The target was the Mor transcription activator domain-containing protein from Pseudomonadaceae.

Target sequence: MKIRSQQIRRRNNMLAELAELVVGSLKRHGIPVDKATAEAEELAFQLHRRWAGITFAFPAKDDLARKRLEAHIIERYDGTNADELVREFGITESFIYSVMRKYQRQKVDKNQLKMDLGDPAD

Starting binder sequence: SEILEMFKEIIENSKSKKELLENALDFADYVMNSGFSESDKELAIPLLALQIVMLSPNPEDPERVFEIVKDENMSPDEKLEKLAGFIRKALQ

Predicted starting complex, target first:
């Protein structure tokens, strides 16, 4: 149990470092850093999702990888396809619902701040 | 880059874990033998390593692969050959 958790953390750290090496190489090929980062994260995400068969566990830089996963969920979830996303992304229904709840709360809070400031632009 | 696009096609178009590993082995051989620059080979190495680290059933393979990728004394061709070896072993 401890050994398996430690192996998962070690593996995730190695994945993060490998993703950084991909970013560095793409930058040397002239790709802007934001685009290189997005490509490397999408690649690691696709390998994780389609082939690794591991549950939701991201590397030490997981706020970026988690944001990428959350963006895919927000884009794809239509209220009826949770089982499909569970299979494709290796996540739980509970995680999908937590992502959607967080997204809706952030959206409401953003709109409320705009109204409070009296901003004439939307 | 041509290397990244080929690797993405392997991930997107493979139909089984076995086919994914077979296509990755073909990719490694192609990169070693088709006149790619050292810079292109340096991109292919962490891409292949990502696949091996994520997909290998052997719990010792991730650390061994990571050591190969980080080895500053090993040429890109030596790294690619060793990574191909891990993929061949996984196909057995």
């Amino acid at each position: 149990m401890k050994i398996r958790s430690q192996q998962i953390r070690r593996r995730n750290n190695m994945l993060a470092e490998l993703a950084e090496l991909v970013v560095g190489s793409l930058k040397r090929h002239g790709i802007p850093v934001d685009k290189a980062t997005a490509e490397a994260e999408e690649l690691a995400f696709q390998l994780h999702r389609r082939w690794a068969g591991i549950t939701f566990a991201f590397p030490a830089k997981d706020d970026l990888a988690r944001k990428r996963l959350e963006a895919h969920i927000i884009e794809r979830y239509d209220g009826t396809n949770a089982d499909e996303l569970v299979r494709e992304f290796g996540i739980t229904e509970s995680f999908i619902y937590s992502v959607m709840r967080k997204y809706q709360r952030q959206k409401v809070d953003k709109n409320q701040l705009k109204m409070d400031l009296g901003d004439p632009a939307d | 880059s041509e290397i990244l696009e080929m690797f993405k096609e392997i991930i997107e178009n493979s139909k089984s874990k076995k086919e994914l590993l077979e296509n990755a082995l073909d990719f490694a051989d192609y990169v070693m033998n088709s006149g790619f620059s050292e810079s292109d080979k340096e991109l292919a190495i962490p891409l292949l390593a990502l696949q091996i680290v994520m997909l290998s059933p052997n719990p010792e393979d991730p650390e061994r692969v990571f050591e190969i990728v980080k080895d500053e004394n090993m040429s890109p061709d030596e790294k690619l050959e060793k990574l191909a070896g891990f993929i061949r072993k996984a196909l057995q």

All structures and outcomes here were computed, with each swap judged on a predicted interface and none measured in an assay.

## Trial 1: S14L

S14L was predicted to destabilize the complex relative to the starting design. It replaced a small polar residue in a binder loop with a larger hydrophobic one. Neither sequence could be placed reliably on the target, so no contact explained the difference.

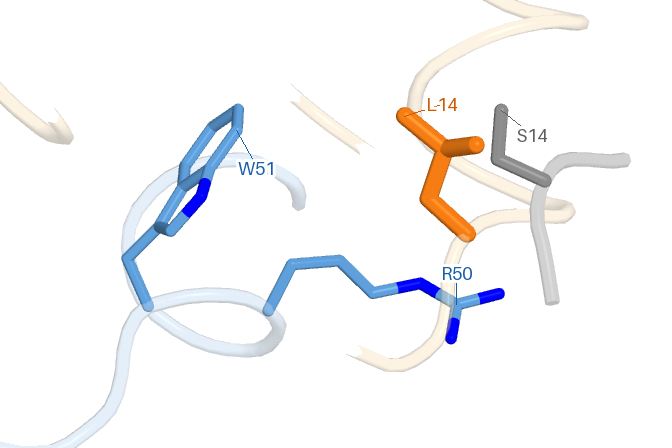
The S14L swap near target Arg50 and Trp51, with the old side chain gray, the new one orange and target residues blue. Dashes in these pictures mark polar contacts in a single prediction; the text follows the consensus of the predictions, so the two can differ.

## Trial 2: A49F

A49F came out behind the starting design in the prediction. An aromatic ring in place of a methyl group may have crowded the binder's third helix, although the binding mode remained too uncertain to tell.

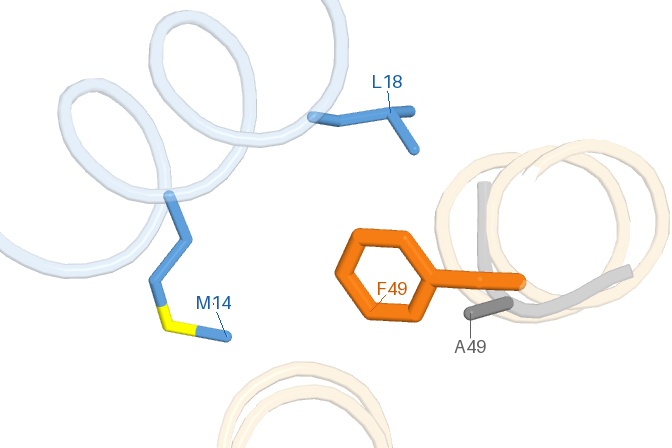
The A49F swap with target Met14 and Leu18.

## Trial 3: L47S/P62T

Together, L47S/P62T were predicted to destabilize the complex. The binder lost a hydrophobic side chain from helix 3 and a rigid proline from helix 4. No dependable pose emerged, and the effects of the two swaps could not be separated.

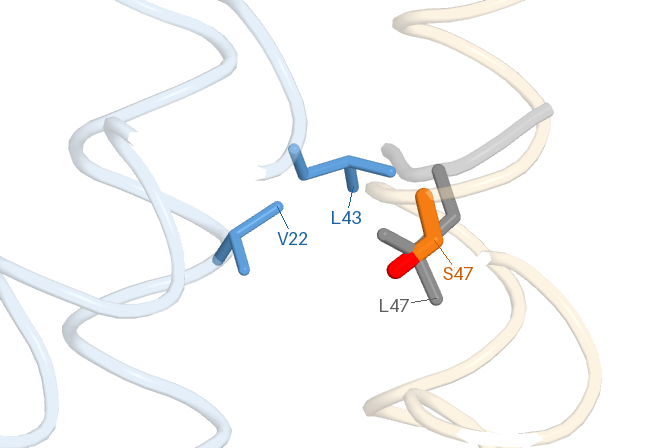
The L47S swap with target Val22 and Leu43.

## Trial 4: F66I

F66I left the prediction essentially unchanged. Position 66, in the binder's fourth helix, stayed hydrophobic but lost its ring. Its placement against the target was still unresolved, and the swap was not kept.

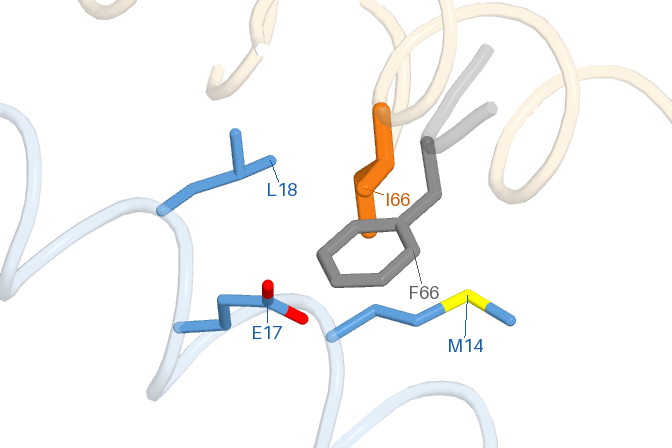
The F66I swap with target Met14, Glu17 and Leu18.

## Trial 5: L47P

With L47P, the binder fell behind in the prediction. Proline lacks the amide hydrogen needed for helical hydrogen bonding and may have distorted helix 3. As in trial 3, losing the binder's Leu47 accompanied a decline, again without a reliable pose to explain it.

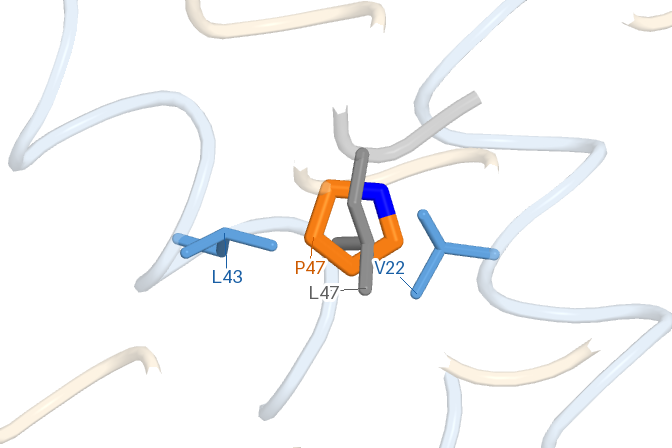
The L47P swap with target Val22 and Leu43.

## Trial 6: S39M

S39M was predicted to stabilize the complex, and this variant became the current lead. The binder now adopted a well-defined pose, with Met39 in helix 3 resting against target Arg28 and His29. Methionine is long and flexible enough to cover an arginine's aliphatic stem and a histidine ring, which may have helped settle the binder in place.

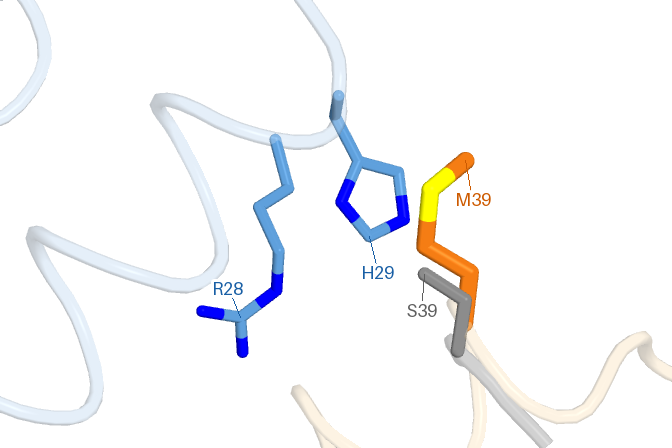
The S39M swap with target Arg28 and His29.

## Trial 7: F66Y

F66Y finished level with the current lead in the prediction and was not carried forward. Like the phenylalanine, the binder's Tyr66 lay against target Met14, Glu17 and Leu18, and it added a hydrogen bond to Glu17. Elsewhere, binder Ser14 lost its backbone hydrogen bond to target Arg50, and binder Glu63 lost contact with target Met14. The gain and losses may have cancelled.

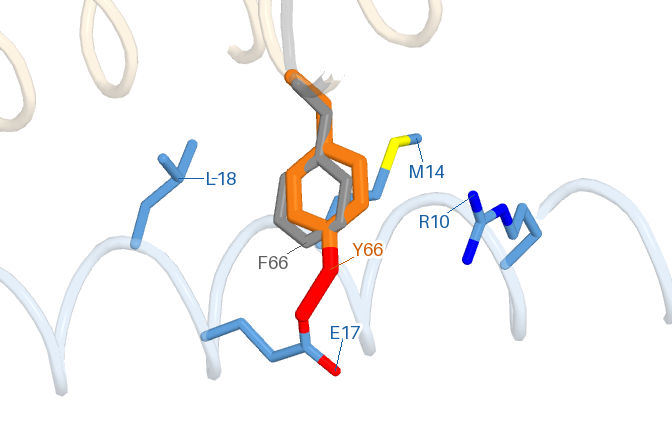
The F66Y swap with target Arg10, Met14, Glu17 and Leu18.

## Trial 8: S1R

S1R was predicted to destabilize the complex. The binder's N-terminal serine had only grazed target His29, yet with arginine there the pose became uncertain. A long cation may have been unwelcome near that histidine, but so faint an original contact explained little.

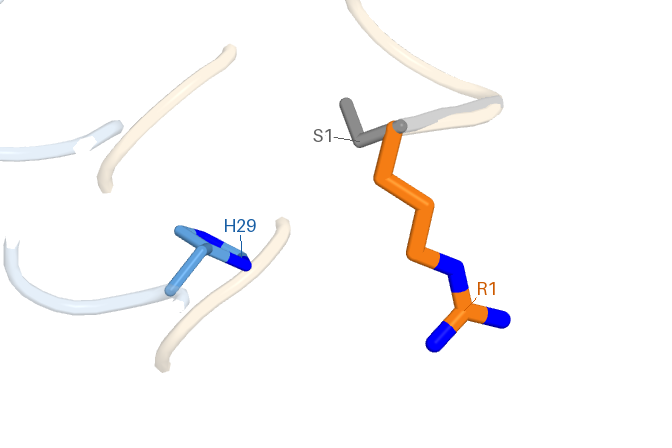
The S1R swap with target His29.

## Trial 9: L55W

The prediction placed L55W behind the current lead. The binder's Leu55, in helix 3, had rested on target Trp51, whereas the variant had no reliable pose. The larger, rigid indole may not have fitted the space that leucine occupied.

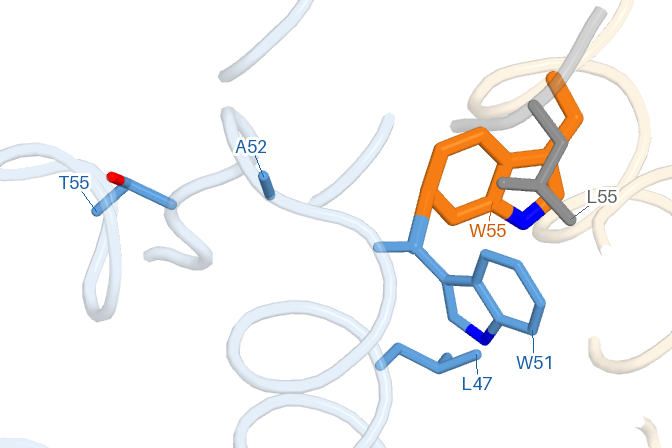
The L55W swap with target Leu47, Trp51, Ala52 and Thr55.

## Trial 10: M54E

M54E came out far ahead in the prediction and became the current lead. In helix 3, the binder's Met54 had made a backbone hydrogen bond to target Arg11 and packed against target Leu15 and Leu47. Glu54 preserved these interactions, formed a salt bridge with Arg11 and reached target His48. Glutamate probably suited this mixed site because its methylene groups could still meet the leucines while its carboxylate paired with the arginine.

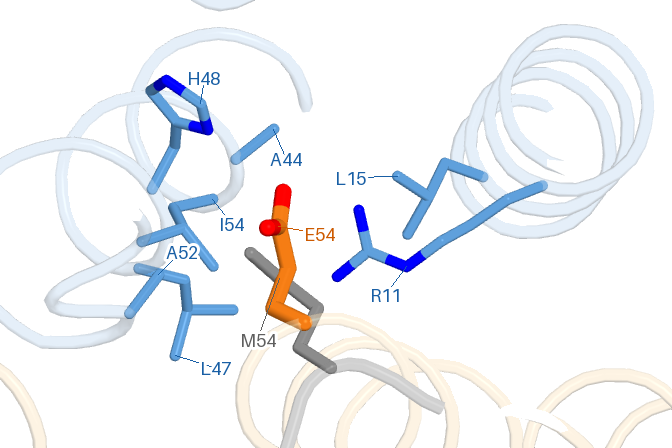
The M54E swap with target residues including Arg11, Leu15, Leu47 and His48.

## Trial 11: I11E

I11E was predicted to destabilize the complex severely. The binder's Ile11, in helix 1, had packed against target Leu47 while its backbone hydrogen-bonded to target Arg50 and Trp51. With glutamate, no dependable pose remained. Losing isoleucine's fit against the leucine, and bringing a charge to that nonpolar surface, could both have contributed.

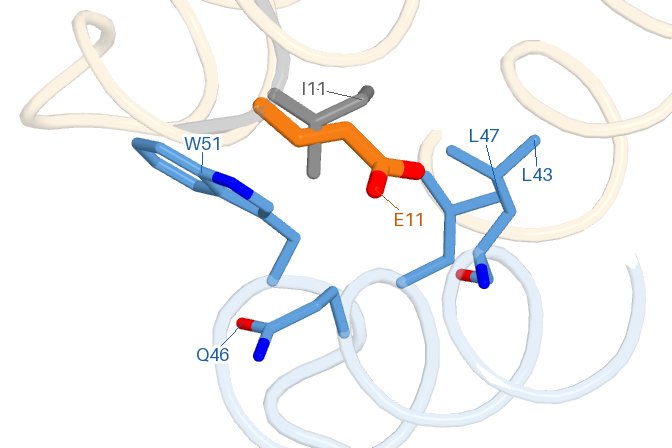
The I11E variant laid onto the earlier pose, with target Leu43, Gln46, Leu47 and Trp51.

## Trial 12: E42S

E42S trailed the current lead in the prediction. Both glutamate and serine at this helix 3 position merely brushed target Ser25 and Arg28. However, backbone hydrogen bonds disappeared between binder Ile11 and target Trp51, and between binder Leu43 and target Ser25. The cost therefore seemed indirect, perhaps arising because serine supports a helix less well than glutamate.

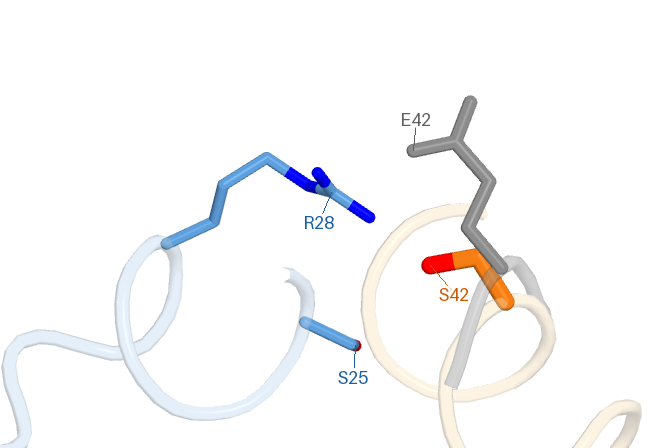
The E42S swap with target Ser25 and Arg28.

## Trial 13: S14Q

A large destabilization was predicted for S14Q. The binder's Ser14 had lain against target Trp51 and made a backbone hydrogen bond to target Arg50, but the variant could not be placed with confidence. Since hydrophobic leucine and polar glutamine had both fared worse than serine, this loop position appeared to need a small side chain.

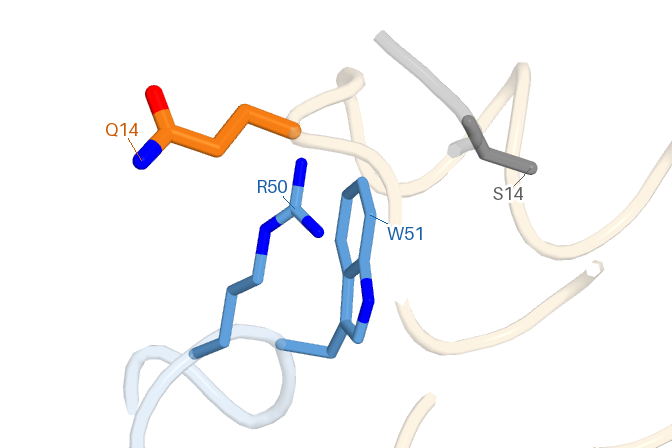
The S14Q variant laid onto the earlier pose, with target Arg50 and Trp51.

## Trial 14: L55K

L55K came out far behind in the prediction. The binder's Lys55 retained leucine's contact with target Trp51, added packing against target Leu47 and hydrogen-bonded to the target backbone at Leu47 and Arg50. Meanwhile, binder Lys8 lost contact with target Leu43, binder Ile11 lost its backbone hydrogen bond to Trp51, and binder Glu54 lost its backbone hydrogen bond to target Arg11. Lysine's local gains apparently disturbed the wider interface. Together with the tryptophan result, this suggested a preference for a compact hydrophobic residue.

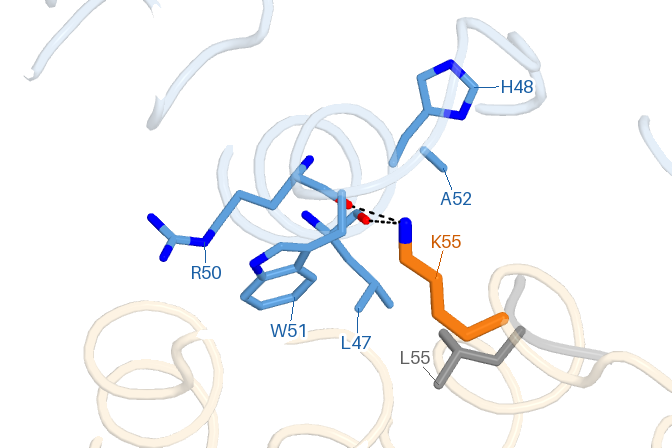
The L55K swap with target Leu47, His48, Arg50, Trp51 and Ala52.

## Trial 15: K17L/K70P

K17L/K70P was predicted to destabilize the complex strongly. The binder's Lys17, in helix 2, had lightly touched target Trp51, and its Lys70, in helix 4, had formed a salt bridge with target Glu17. The variant had no reliable pose. Proline removed that charge pairing and may have bent the helix, but neither swap was tested alone.

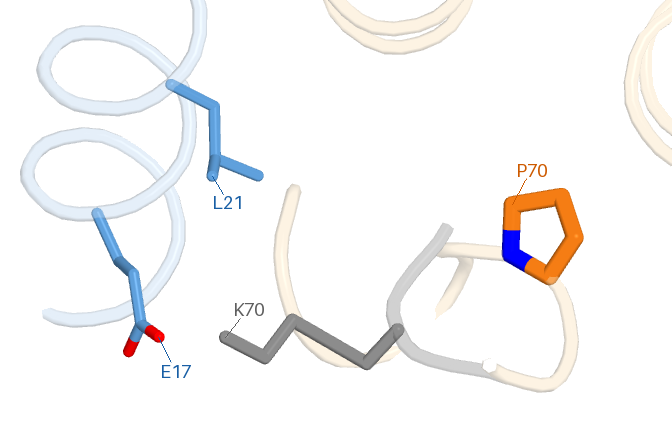
The K70P swap, with the variant laid onto the earlier pose beside target Glu17 and Leu21.

## Trial 16: L4F

L4F moved ahead in the prediction and became the current lead. In helix 1, the binder's Leu4 had packed against target Leu26, Glu39 and Leu43. Phe4 kept those neighbours and extended to target Val22, suggesting that the ring filled this largely hydrophobic patch more completely.

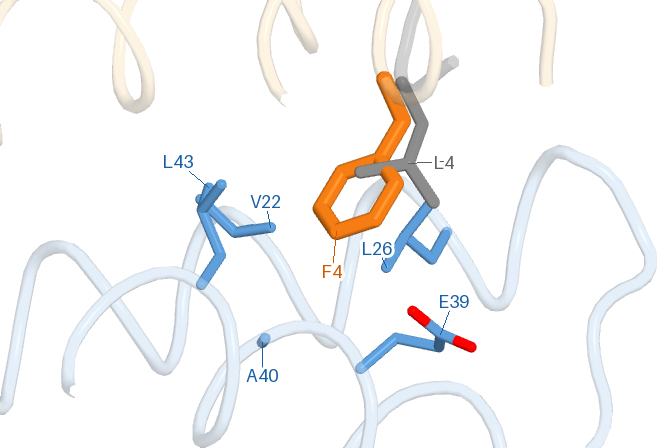
The L4F swap with target Val22, Leu26, Glu39, Ala40 and Leu43.

## Trial 17: I11V

For I11V, the predicted destabilization was large. The binder's Ile11 had packed against target Gln46 and Leu47, with backbone hydrogen bonds to target Arg50 and Trp51. Val11 made no consistent contact with the target, and binder Ser14 no longer rested on Trp51. Valine is only one carbon smaller, so this result and that of I11E suggested that the site required isoleucine's reach as well as its hydrophobicity.

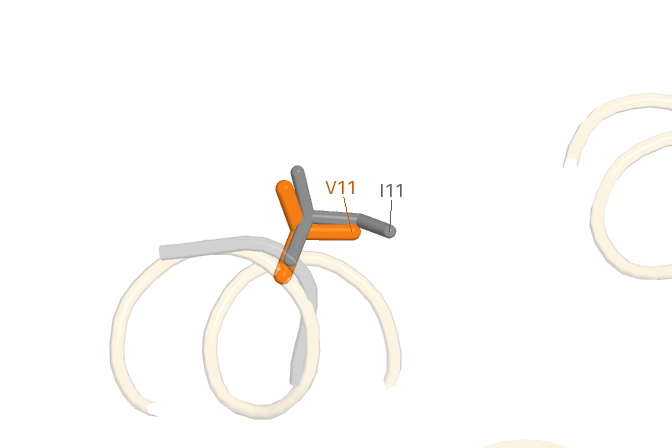
The I11V swap, with the old binder laid onto the new pose and no target residue close enough to be drawn.

## Trial 18: A49G/P62Q

A49G/P62Q was predicted to stabilize the complex, and both swaps were kept. In helix 3, the binder's Ala49 had packed against target Leu18, which Gly49 only grazed. In helix 4, Pro62 had contacted target Met14, whereas Gln62 lay against target Arg11. New packing also appeared between binder Val53 and target Leu18, and between binder Pro59 and target Gln7. The helices may have settled differently against the target, but neither swap could be credited individually.

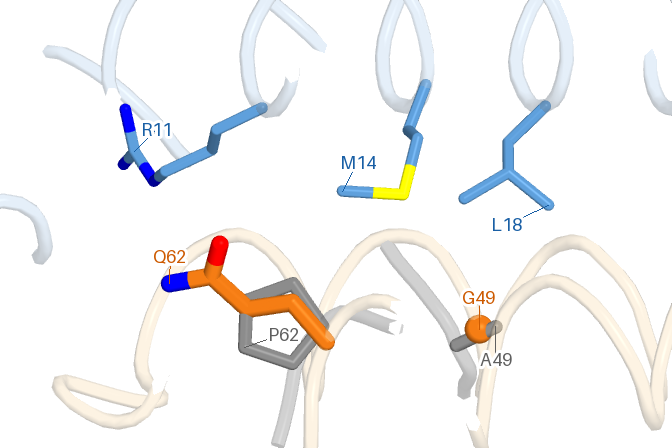
The A49G and P62Q swaps with target Arg11, Met14 and Leu18.

## The final design and the target's preferences

The best design overall carried L4F/S39M/A49G/M54E/P62Q. It came out far ahead of the starting binder in the prediction and had a confidently modelled interface.

Final binder sequence: SEIFEMFKEIIENSKSKKELLENALDFADYVMNSGFSEMDKELAIPLLGLQIVELSPNPEDQERVFEIVKDENMSPDEKLEKLAGFIRKALQ

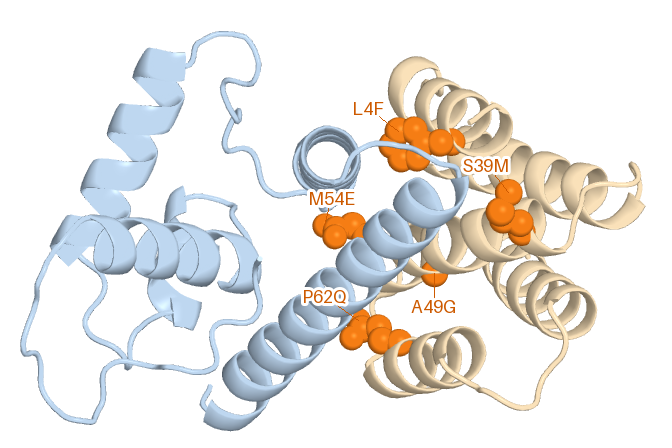
The final complex, with the target pale blue, the binder pale orange and side chains that differ from the start shown as orange spheres.

The predictions favored close hydrophobic packing along the target's helices. Binder helix 1 did best with an aromatic residue at position 4, against target Val22, Leu26 and Leu43, and with isoleucine at position 11, against target Leu47. The following loop favored a small serine at position 14, beside target Arg50 and Trp51. In helix 3, methionine at position 39 covered target Arg28 and His29, while binder Leu47, Leu50 and Val53 together lined target Leu15, Leu18 and Val22. Position 66 accepted phenylalanine or tyrosine over target Met14 and Leu18.

Charge was favored where it met a complementary partner. The clearest case was glutamate at binder position 54, paired with target Arg11. The final model also joined binder Lys8, Glu63 and Lys70 to target Glu39, Arg10 and Glu17, respectively, although these salt bridges were not tested individually. Gly49 and Gln62 in the binder were supported only as a pair.

The predictions disfavored shortening or charging binder position 11, enlarging positions 14 or 49, and replacing Leu55 with tryptophan or lysine. Arginine at position 1, serine at 42 and proline at 47 also fared poorly. Added contacts tended to help when the surrounding packing and backbone hydrogen bonds survived.